Q: The target is cingulin from Streptococcus ferus, possibly a single domain of it: MDQWDVIGHKVQQLEGQLYQLEEDYRRDRGSIEEEMAVYQDRYRWFQTLVETKYDAALGDFRQREVSDYHELTAMADAYLLDGDQQLQAVLQDCEERLDQLEASYRKAYDSAEDQLQAAYAQRRQLDIE

The starting design is a 63-residue minibinder: MTLEEKFDIYFQRLRSQAGNSPERLKKVLDAARPEVLSQVKAGEQLDFFALFNAFVDLYIEFQ

Here is the predicted structure of the unmutated complex.
């Protein structure tokens, strides 16, 4: 196998590596983003459930002529706030994972791209000789 | 085990701690909130709602 064939195989290997890196990155990023969307949807559902229960309880208080509903309101507010704080913490963790994934991808991609450019240059040099 | 079954076991434990005292039950439920929240992932917030739902029902019962 001459040098031209060896460099051609190296170019093909590097091109395949770049394709695989991008495909893996796109897949892994999409998985994290889908997870974040699920968390956001579940909090919206939780908020709906709390508000629905609160409204029903408030209606029951009016029917019984209970006028002091401040603790009921404070309780509902506390649960919604705690749930939102948990959501924000989970979303922040997902954002950190996305940042790490992007940094890892960029480093690997730039390295493979540099090697590919060197292989192209080497192939051009053999074409002159 | 389902989330509903896990909550039922947990709620039975809370109610046992409180006995028939509304003030004790309220205290026990208030103390349970951060514990449940610390164990609940965003996707498992239904356990946290079940605690809120149980607290409201008991609060109304004791009015």
């Amino acid at each position: 196998m001459d040098q031209w064939d060896v460099i051609g195989h190296k170019v093909q290997q590097l091109e395949g590596q770049l394709y695989q890196l991008e495909e893996d990155y796109r897949r892994d990023r999409g998985s994290i983003e889908e997870e974040m969307a699920v968390y956001q949807d579940r909090y919206r559902w939780f908020q709906t459930l709390v508000e629905t229960k609160y409204d029903a309880a408030l209606g029951d208080f009016r029917q019984r002529e209970v006028s002091d509903y401040h603790e009921l309101t404070a309780m509902a507010d506390a649960y919604l706030l705690d749930g939102d704080q948990q959501l924000q913490a989970v979303l922040q963790d997902c954002e950190e994972r996305l940042d790490q994934l992007e940094a890892s991808y960029r480093k690997a991609y730039d390295s493979a791209e540099d090697q590919l450019q060197a292989a192209y240059a080497q192939r051009r040099q053999l074409d002159i000789e | 085990m389902t989330l509903e079954e896990k909550f039922d076991i947990y709620f039975q434990r809370l109610r046992s701690q409180a006995g028939n005292s509304p003030e004790r039950l309220k205290k026990v439920l208030d103390a349970a909130r951060p514990e449940v929240l610390s164990q609940v992932k965003a996707g498992e917030q239904l356990d946290f709602f079940a605690l809120f739902n149980a607290f409201v029902d008991l609060y109304i019962e004791f009015q």

Where do they meet?

A: The binder's helices 2 and 3 lie against a helical surface, where the target's hydrophobic Phe46, Leu49, Phe61, Met75 and Tyr79 sit among the charged Lys53, Glu71 and Asp82. All structures and effects on binding here are computed predictions, not measurements.

Q: The starting design is our template, the best so far. What does Lys41→Phe do in helix 2, where the lysine only grazes target Gln86?

A: It ranks higher and becomes the template. The pose shifts, and Phe41 lies against target Tyr39, Tyr43, Gln86 and Leu87, with a backbone hydrogen bond to Arg42. An aromatic ring probably suits this largely nonpolar patch better than a flexible, charged chain.

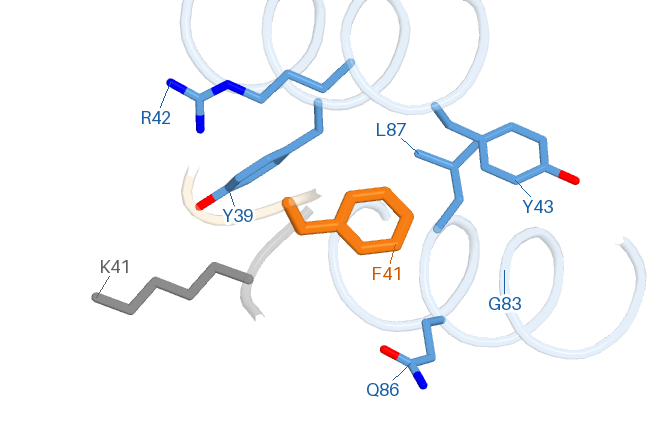
Lys41→Phe near target Tyr39, Tyr43, Gln86 and Leu87, with the old side chain gray, the new one orange and target residues blue. The close-ups each come from a single predicted structure, whose polar contacts are dashed; some don't hold up in repeat predictions, and the text doesn't count them.

Q: In helix 3, binder Phe48 touches target Tyr79, and Phe49 touches target Leu49 and Lys53. What about Phe48→Ala/Phe49→Gln?

A: That is a large predicted gain, and both join Phe41 in the template. Both new residues meet target Trp45, and Gln49 keeps target Leu49. Binder Phe52 picks up target Leu49, Val50 and Tyr79, while binder Lys26 loses its salt bridge to Glu71. Removing bulk may let helix 3 seat better, though neither substitution can be credited alone.

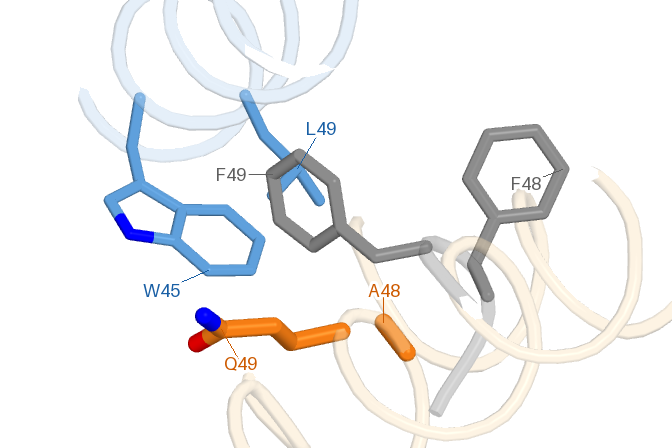
Phe48→Ala/Phe49→Gln by target Trp45 and Leu49, with the old binder overlaid on the new pose.

Q: And Arg33→Phe/Gly43→Asp? The arginine rests on target Ala78 and Tyr79 and pairs with Asp82; the loop glycine brushes target Arg42.

A: The design scores far below the template, with no reliable placement on the target. Losing the salt bridge or the glycine's flexibility could be responsible.

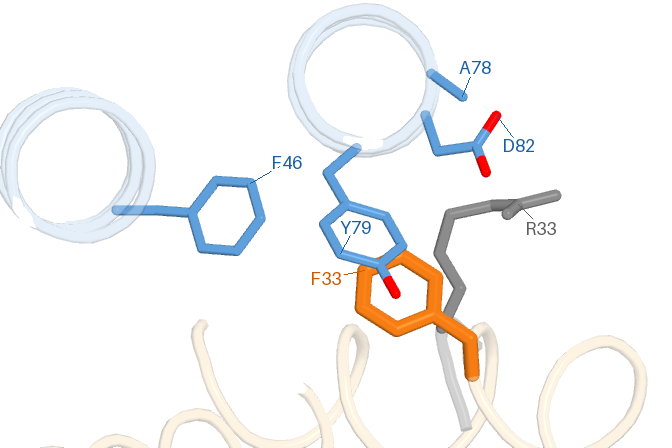
Arg33→Phe with target Phe46, Ala78, Tyr79 and Asp82.

Q: Binder Leu37, in helix 2, sits among target Phe46, Asp82, Gly83 and Gln86. How does Leu37→Phe fare?

A: It ranks lower. The ring keeps those neighbors and adds Tyr79, but binder Phe55 loses target Met75 and Tyr79, and binder Arg33 packs less against Asp82. The extra bulk seems to disturb the surrounding fit.

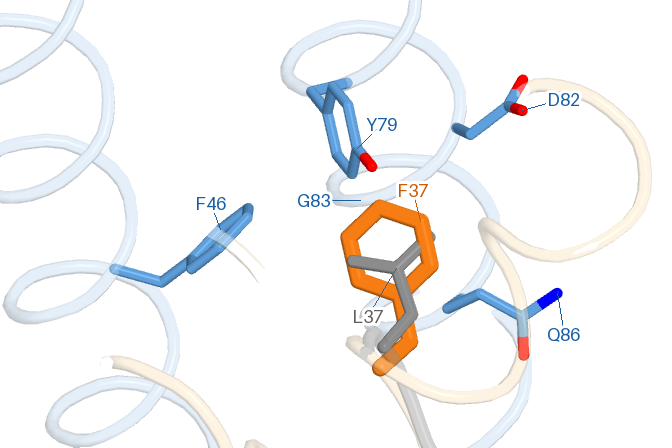
Leu37→Phe among target Phe46, Tyr79, Asp82, Gly83 and Gln86.

Q: What of Val40→Glu, a turn further along, where valine contacts target Arg42 and Phe46?

A: A large predicted loss follows, and the pose becomes uncertain. Despite the nearby arginine, a carboxylate is probably costly to bury against Phe46.

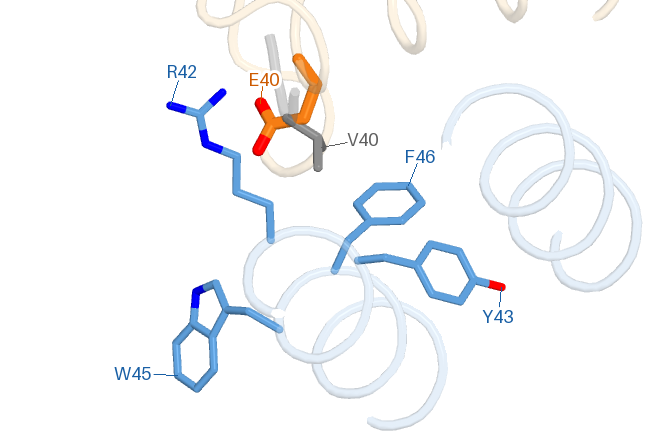
Val40→Glu near target Arg42, Tyr43, Trp45 and Phe46.

Q: Binder Tyr59, late in helix 3, touches target Phe61, Leu72 and Met75 and hydrogen-bonds to Glu71. What happens with Tyr59→Val?

A: It ranks about level, so the template stays. Valine makes no consistent contact, while binder Val56 reaches target Met75 and binder Phe41 reaches Val90. Those additions may offset the missing ring.

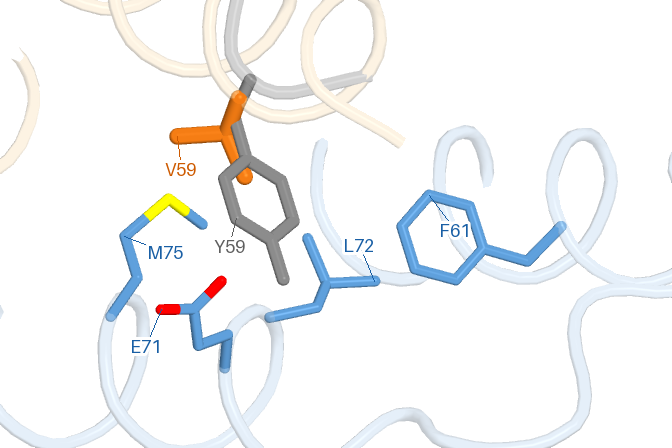
Tyr59→Val with target Phe61, Glu71, Leu72 and Met75.

Q: How about Arg33→Lys/Gln45→Glu? The arginine pairs with target Asp82, and the glutamine, early in helix 3, leans on target Trp45.

A: The ranking hardly moves. Lys33 retains the salt bridge and the contact with target Tyr79, and Glu45 still meets Trp45. Either positive side chain appears to serve at position 33.

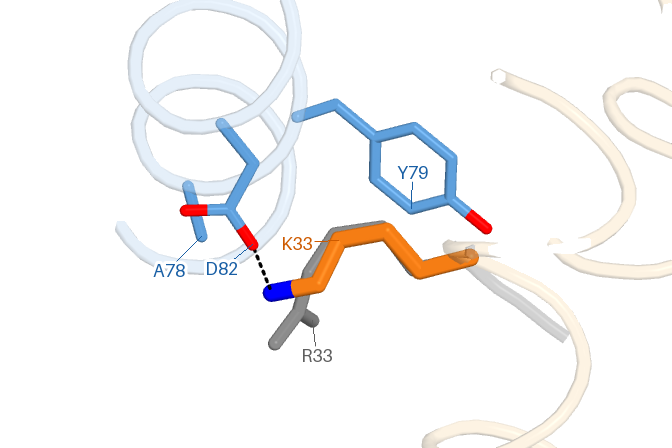
Arg33→Lys beside target Ala78, Tyr79 and Asp82.

Q: Binder Ile60 touches target Ala57 and Phe61, with a backbone hydrogen bond to Arg64, and binder Tyr59 shares Phe61. What does Tyr59→Arg/Ile60→Tyr give?

A: It ranks far lower. Neither new residue holds a contact, and the binder shifts, taking helix 3 off target Trp45 and bringing its own Asp8 and Phe11 to target Lys53. Disrupted packing around Phe61 is a plausible cause.

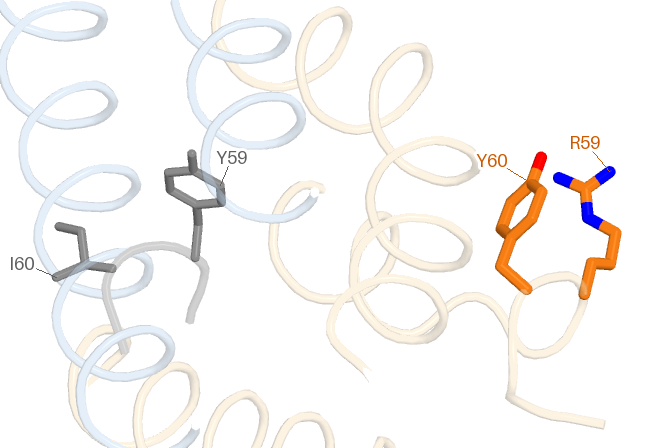
Tyr59→Arg/Ile60→Tyr, with the old binder overlaid on the new pose.

Q: And Gln45→Arg/Asn53→Leu, whose original residues touch target Trp45 and Lys53 respectively?

A: This scores about even with the template. Both contacts persist, and Arg45 adds a salt bridge to target Asp41, perhaps too exposed to water to contribute much.

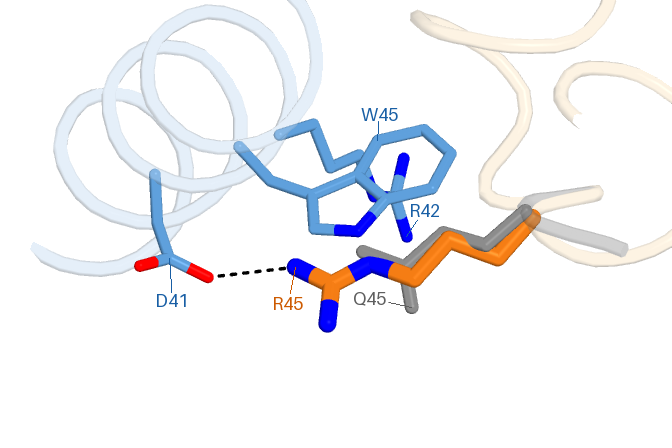
Gln45→Arg near target Asp41, Arg42 and Trp45.

Q: What about Gln45→Arg/Gln49→Glu? Both glutamines lie on target Trp45, and the second also on Leu49.

A: There is little predicted change. The bridge to target Asp41 appears again, and Glu49 packs as the similarly shaped glutamine does, suggesting these positions tolerate charge.

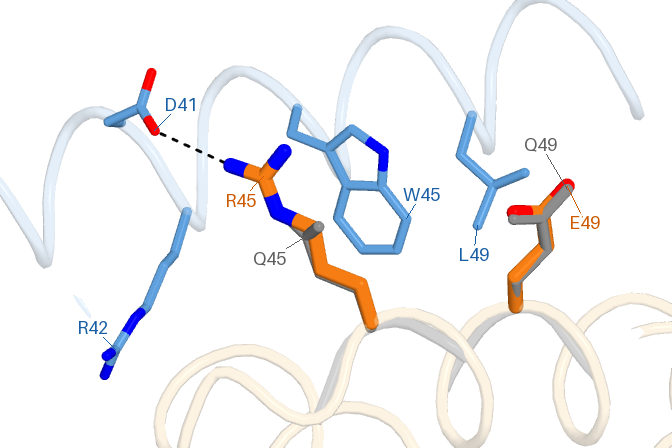
Gln45→Arg/Gln49→Glu with target Asp41, Arg42, Trp45 and Leu49.

Q: What does Tyr59→Arg do alone, replacing the ring beside target Phe61, Glu71, Leu72 and Met75?

A: It brings a large predicted loss. Arg59 finds no lasting partner, the pose shifts, and binder Gln45 and Gln49 leave target Trp45. Since valine is tolerated here, the likely trouble is a long, charged chain at a mostly hydrophobic patch, more than the absent tyrosine.

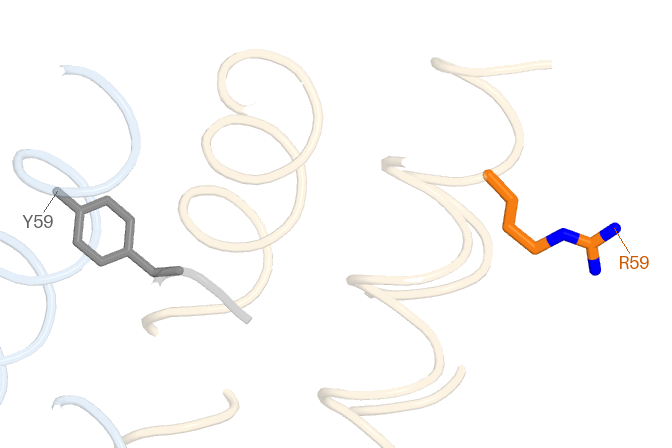
Tyr59→Arg, with the old binder superimposed on the new pose.

Q: How does Gly43→Gln/Ile60→Tyr compare? The glycine skims target Arg42, and the isoleucine sits on target Ala57 and Phe61.

A: It falls far below the template. Gln43 only brushes target Tyr39 and Arg42, Tyr60 has no stable contact, and the binder reorients. Tyrosine may fit poorly where isoleucine sits, but the loop substitution could also matter.

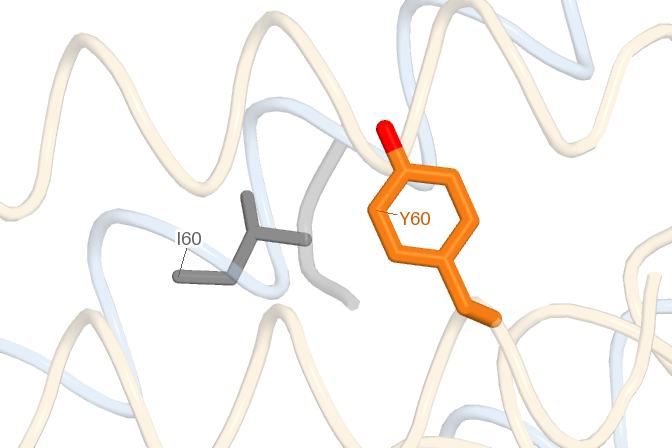
Ile60→Tyr, with the old binder superimposed on the new pose.

Q: Binder Asp57, in helix 3, forms a salt bridge with target Lys53. What comes of Asp57→Tyr?

A: The design ranks much the same. Tyr57 does not settle on the target, and binder Asn53 and Val56 also lose Lys53. The contacts don't explain why this costs so little.

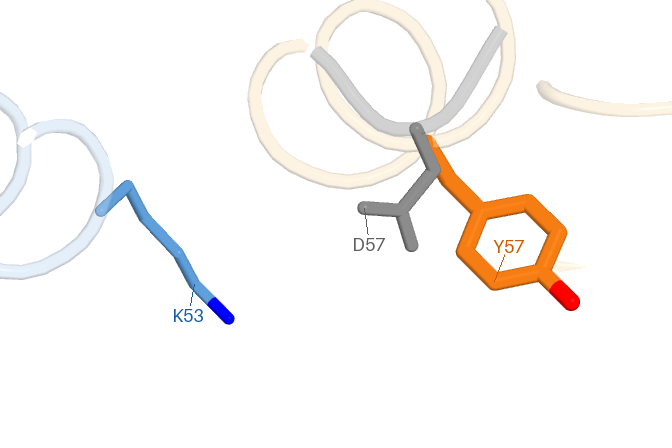
Asp57→Tyr beside target Lys53.

Q: And Ala42→Trp/Phe55→Trp? The alanine ends helix 2, just reaching target Arg42, while the phenylalanine in helix 3 covers target Met75 and Tyr79.

A: It is roughly a tie. Trp42 meets target Tyr39, Gln86 and Val90, hydrogen-bonding to Tyr39, and Trp55 keeps its partners and hydrogen-bonds to Tyr79. Binder Arg33 packs less on target Asp82, so gains and losses may cancel.

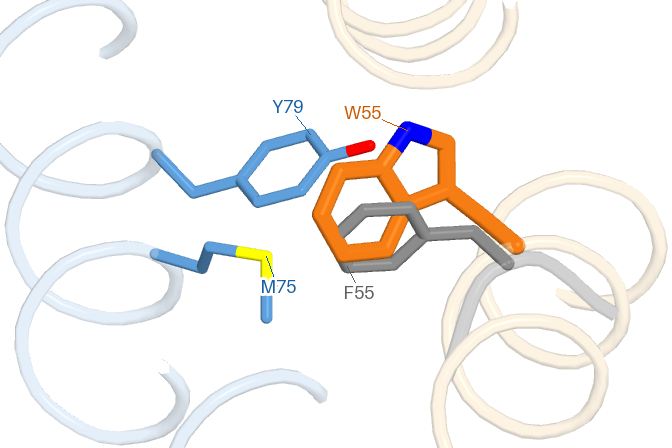
Phe55→Trp against target Met75 and Tyr79.

Q: What about Ala32→Phe/Gly43→Asp, where the old residues make only glancing contact with target Tyr79 and Arg42 respectively?

A: That design ranks far lower. Phe32 reaches target Met75 and Tyr79, Asp43 holds no contact, and the shifted pose strips binder Arg33 of its usual packing. Every design replacing Gly43 scores far below the template, hinting that the loop needs glycine, though each carries another substitution.

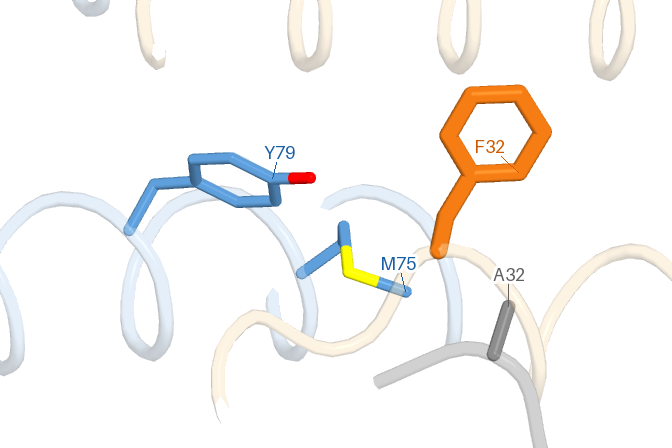
Ala32→Phe by target Met75 and Tyr79, with the old binder overlaid on the new pose.

Q: Binder Val36, in helix 2, touches target Phe46 and Tyr79, and the terminal Gln63 touches target Phe61. How does Val36→Trp/Gln63→Val do?

A: The predicted loss is large. Trp36 keeps Tyr79 but loses Phe46, while Val63 keeps Phe61 and adds target Val66. Tryptophan may be too big for its place, although the pair leaves that unproven.

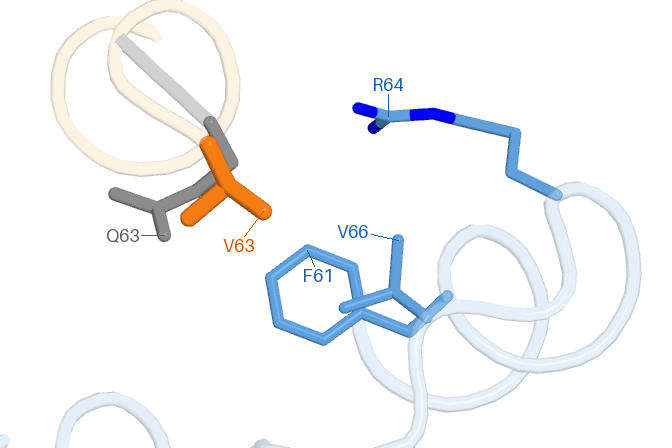
Gln63→Val near target Phe61, Arg64 and Val66.

Q: And Asn53→Leu by itself, where the asparagine rests against target Lys53?

A: It scores on a par with the template. Leucine touches the same lysine, so the amide appears dispensable.

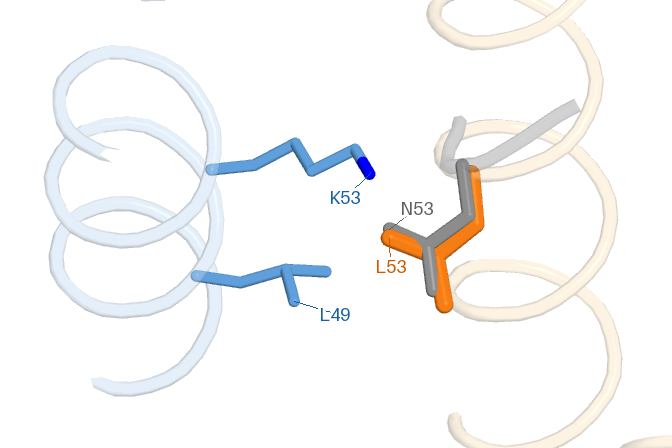
Asn53→Leu with target Leu49 and Lys53.

Q: What follows from Leu37→Asn/Val56→Gln? The leucine nestles by target Phe46 and Gly83, and the valine, in helix 3, by target Lys53.

A: The design ranks far below the template, and no dependable pose emerges. Polar amides probably replace the nonpolar packing poorly, at one position or both.

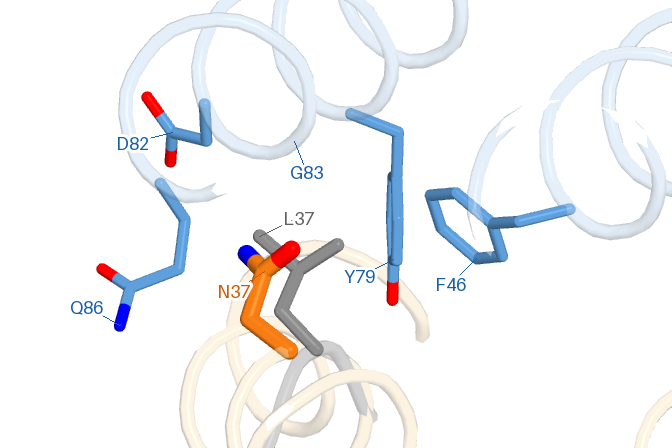
Leu37→Asn among target Phe46, Tyr79, Asp82, Gly83 and Gln86.

Q: How about Arg33→Lys/Val56→Asp, changing the partners of target Asp82 and Lys53 respectively?

A: It gives a large predicted loss. Lys33 preserves the salt bridge, but Asp56 loses touch with the target and the binder moves. Since Lys33 is tolerated alongside Glu45, suspicion falls on the aspartate, which is costly to bury and a poor helix former.

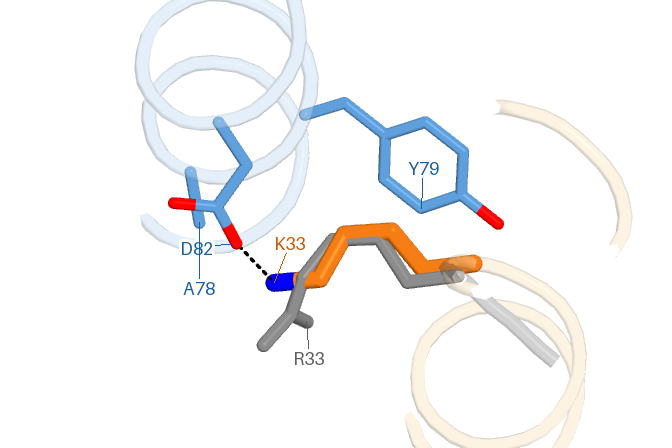
Arg33→Lys with target Ala78, Tyr79 and Asp82.

Q: Which design ranks highest overall?

A: The template carrying Lys41→Phe/Phe48→Ala/Phe49→Gln, which scores far above the start and has a confidently predicted interface: MTLEEKFDIYFQRLRSQAGNSPERLKKVLDAARPEVLSQVFAGEQLDAQALFNAFVDLYIEFQ

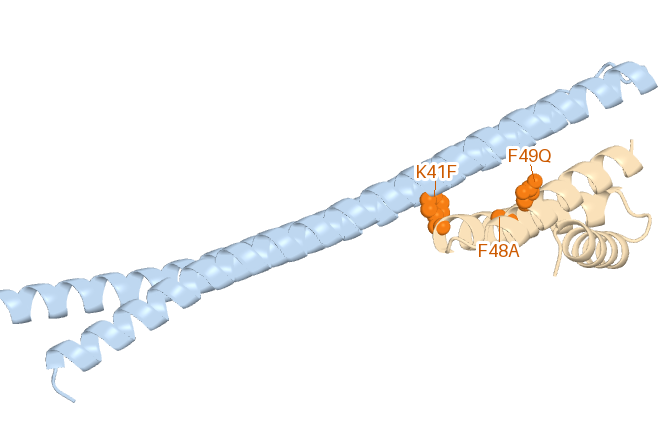
The whole final complex, with the target pale blue, the binder pale orange and side chains differing from the start as orange spheres.

Q: So what does this target want from a binder?

A: On helix 2, the predictions favor an aromatic Phe41 against target Tyr43 and Leu87, modest aliphatic side chains at 36, 37 and 40 around target Phe46, and arginine or lysine at 33 facing target Asp82.

On helix 3, they favor Ala48 and Gln49 together over two phenylalanines, with binder Phe52 spanning target Phe46, Leu49, Val50 and Tyr79. The top designs keep an aromatic at 55, valine at 56, tyrosine or valine at 59 and isoleucine at 60. Binder positions 42, 45, 53 and 57 accept the substitutions tried, without predicted benefit.

The predictions argue against glutamate at 40, arginine at 59 and phenylalanine at 37. Less firmly, because the evidence comes from paired substitutions, they also disfavor bulky rings at 32, 33, 36 or 60, polar residues at 37 or 56, and replacing the loop's Gly43.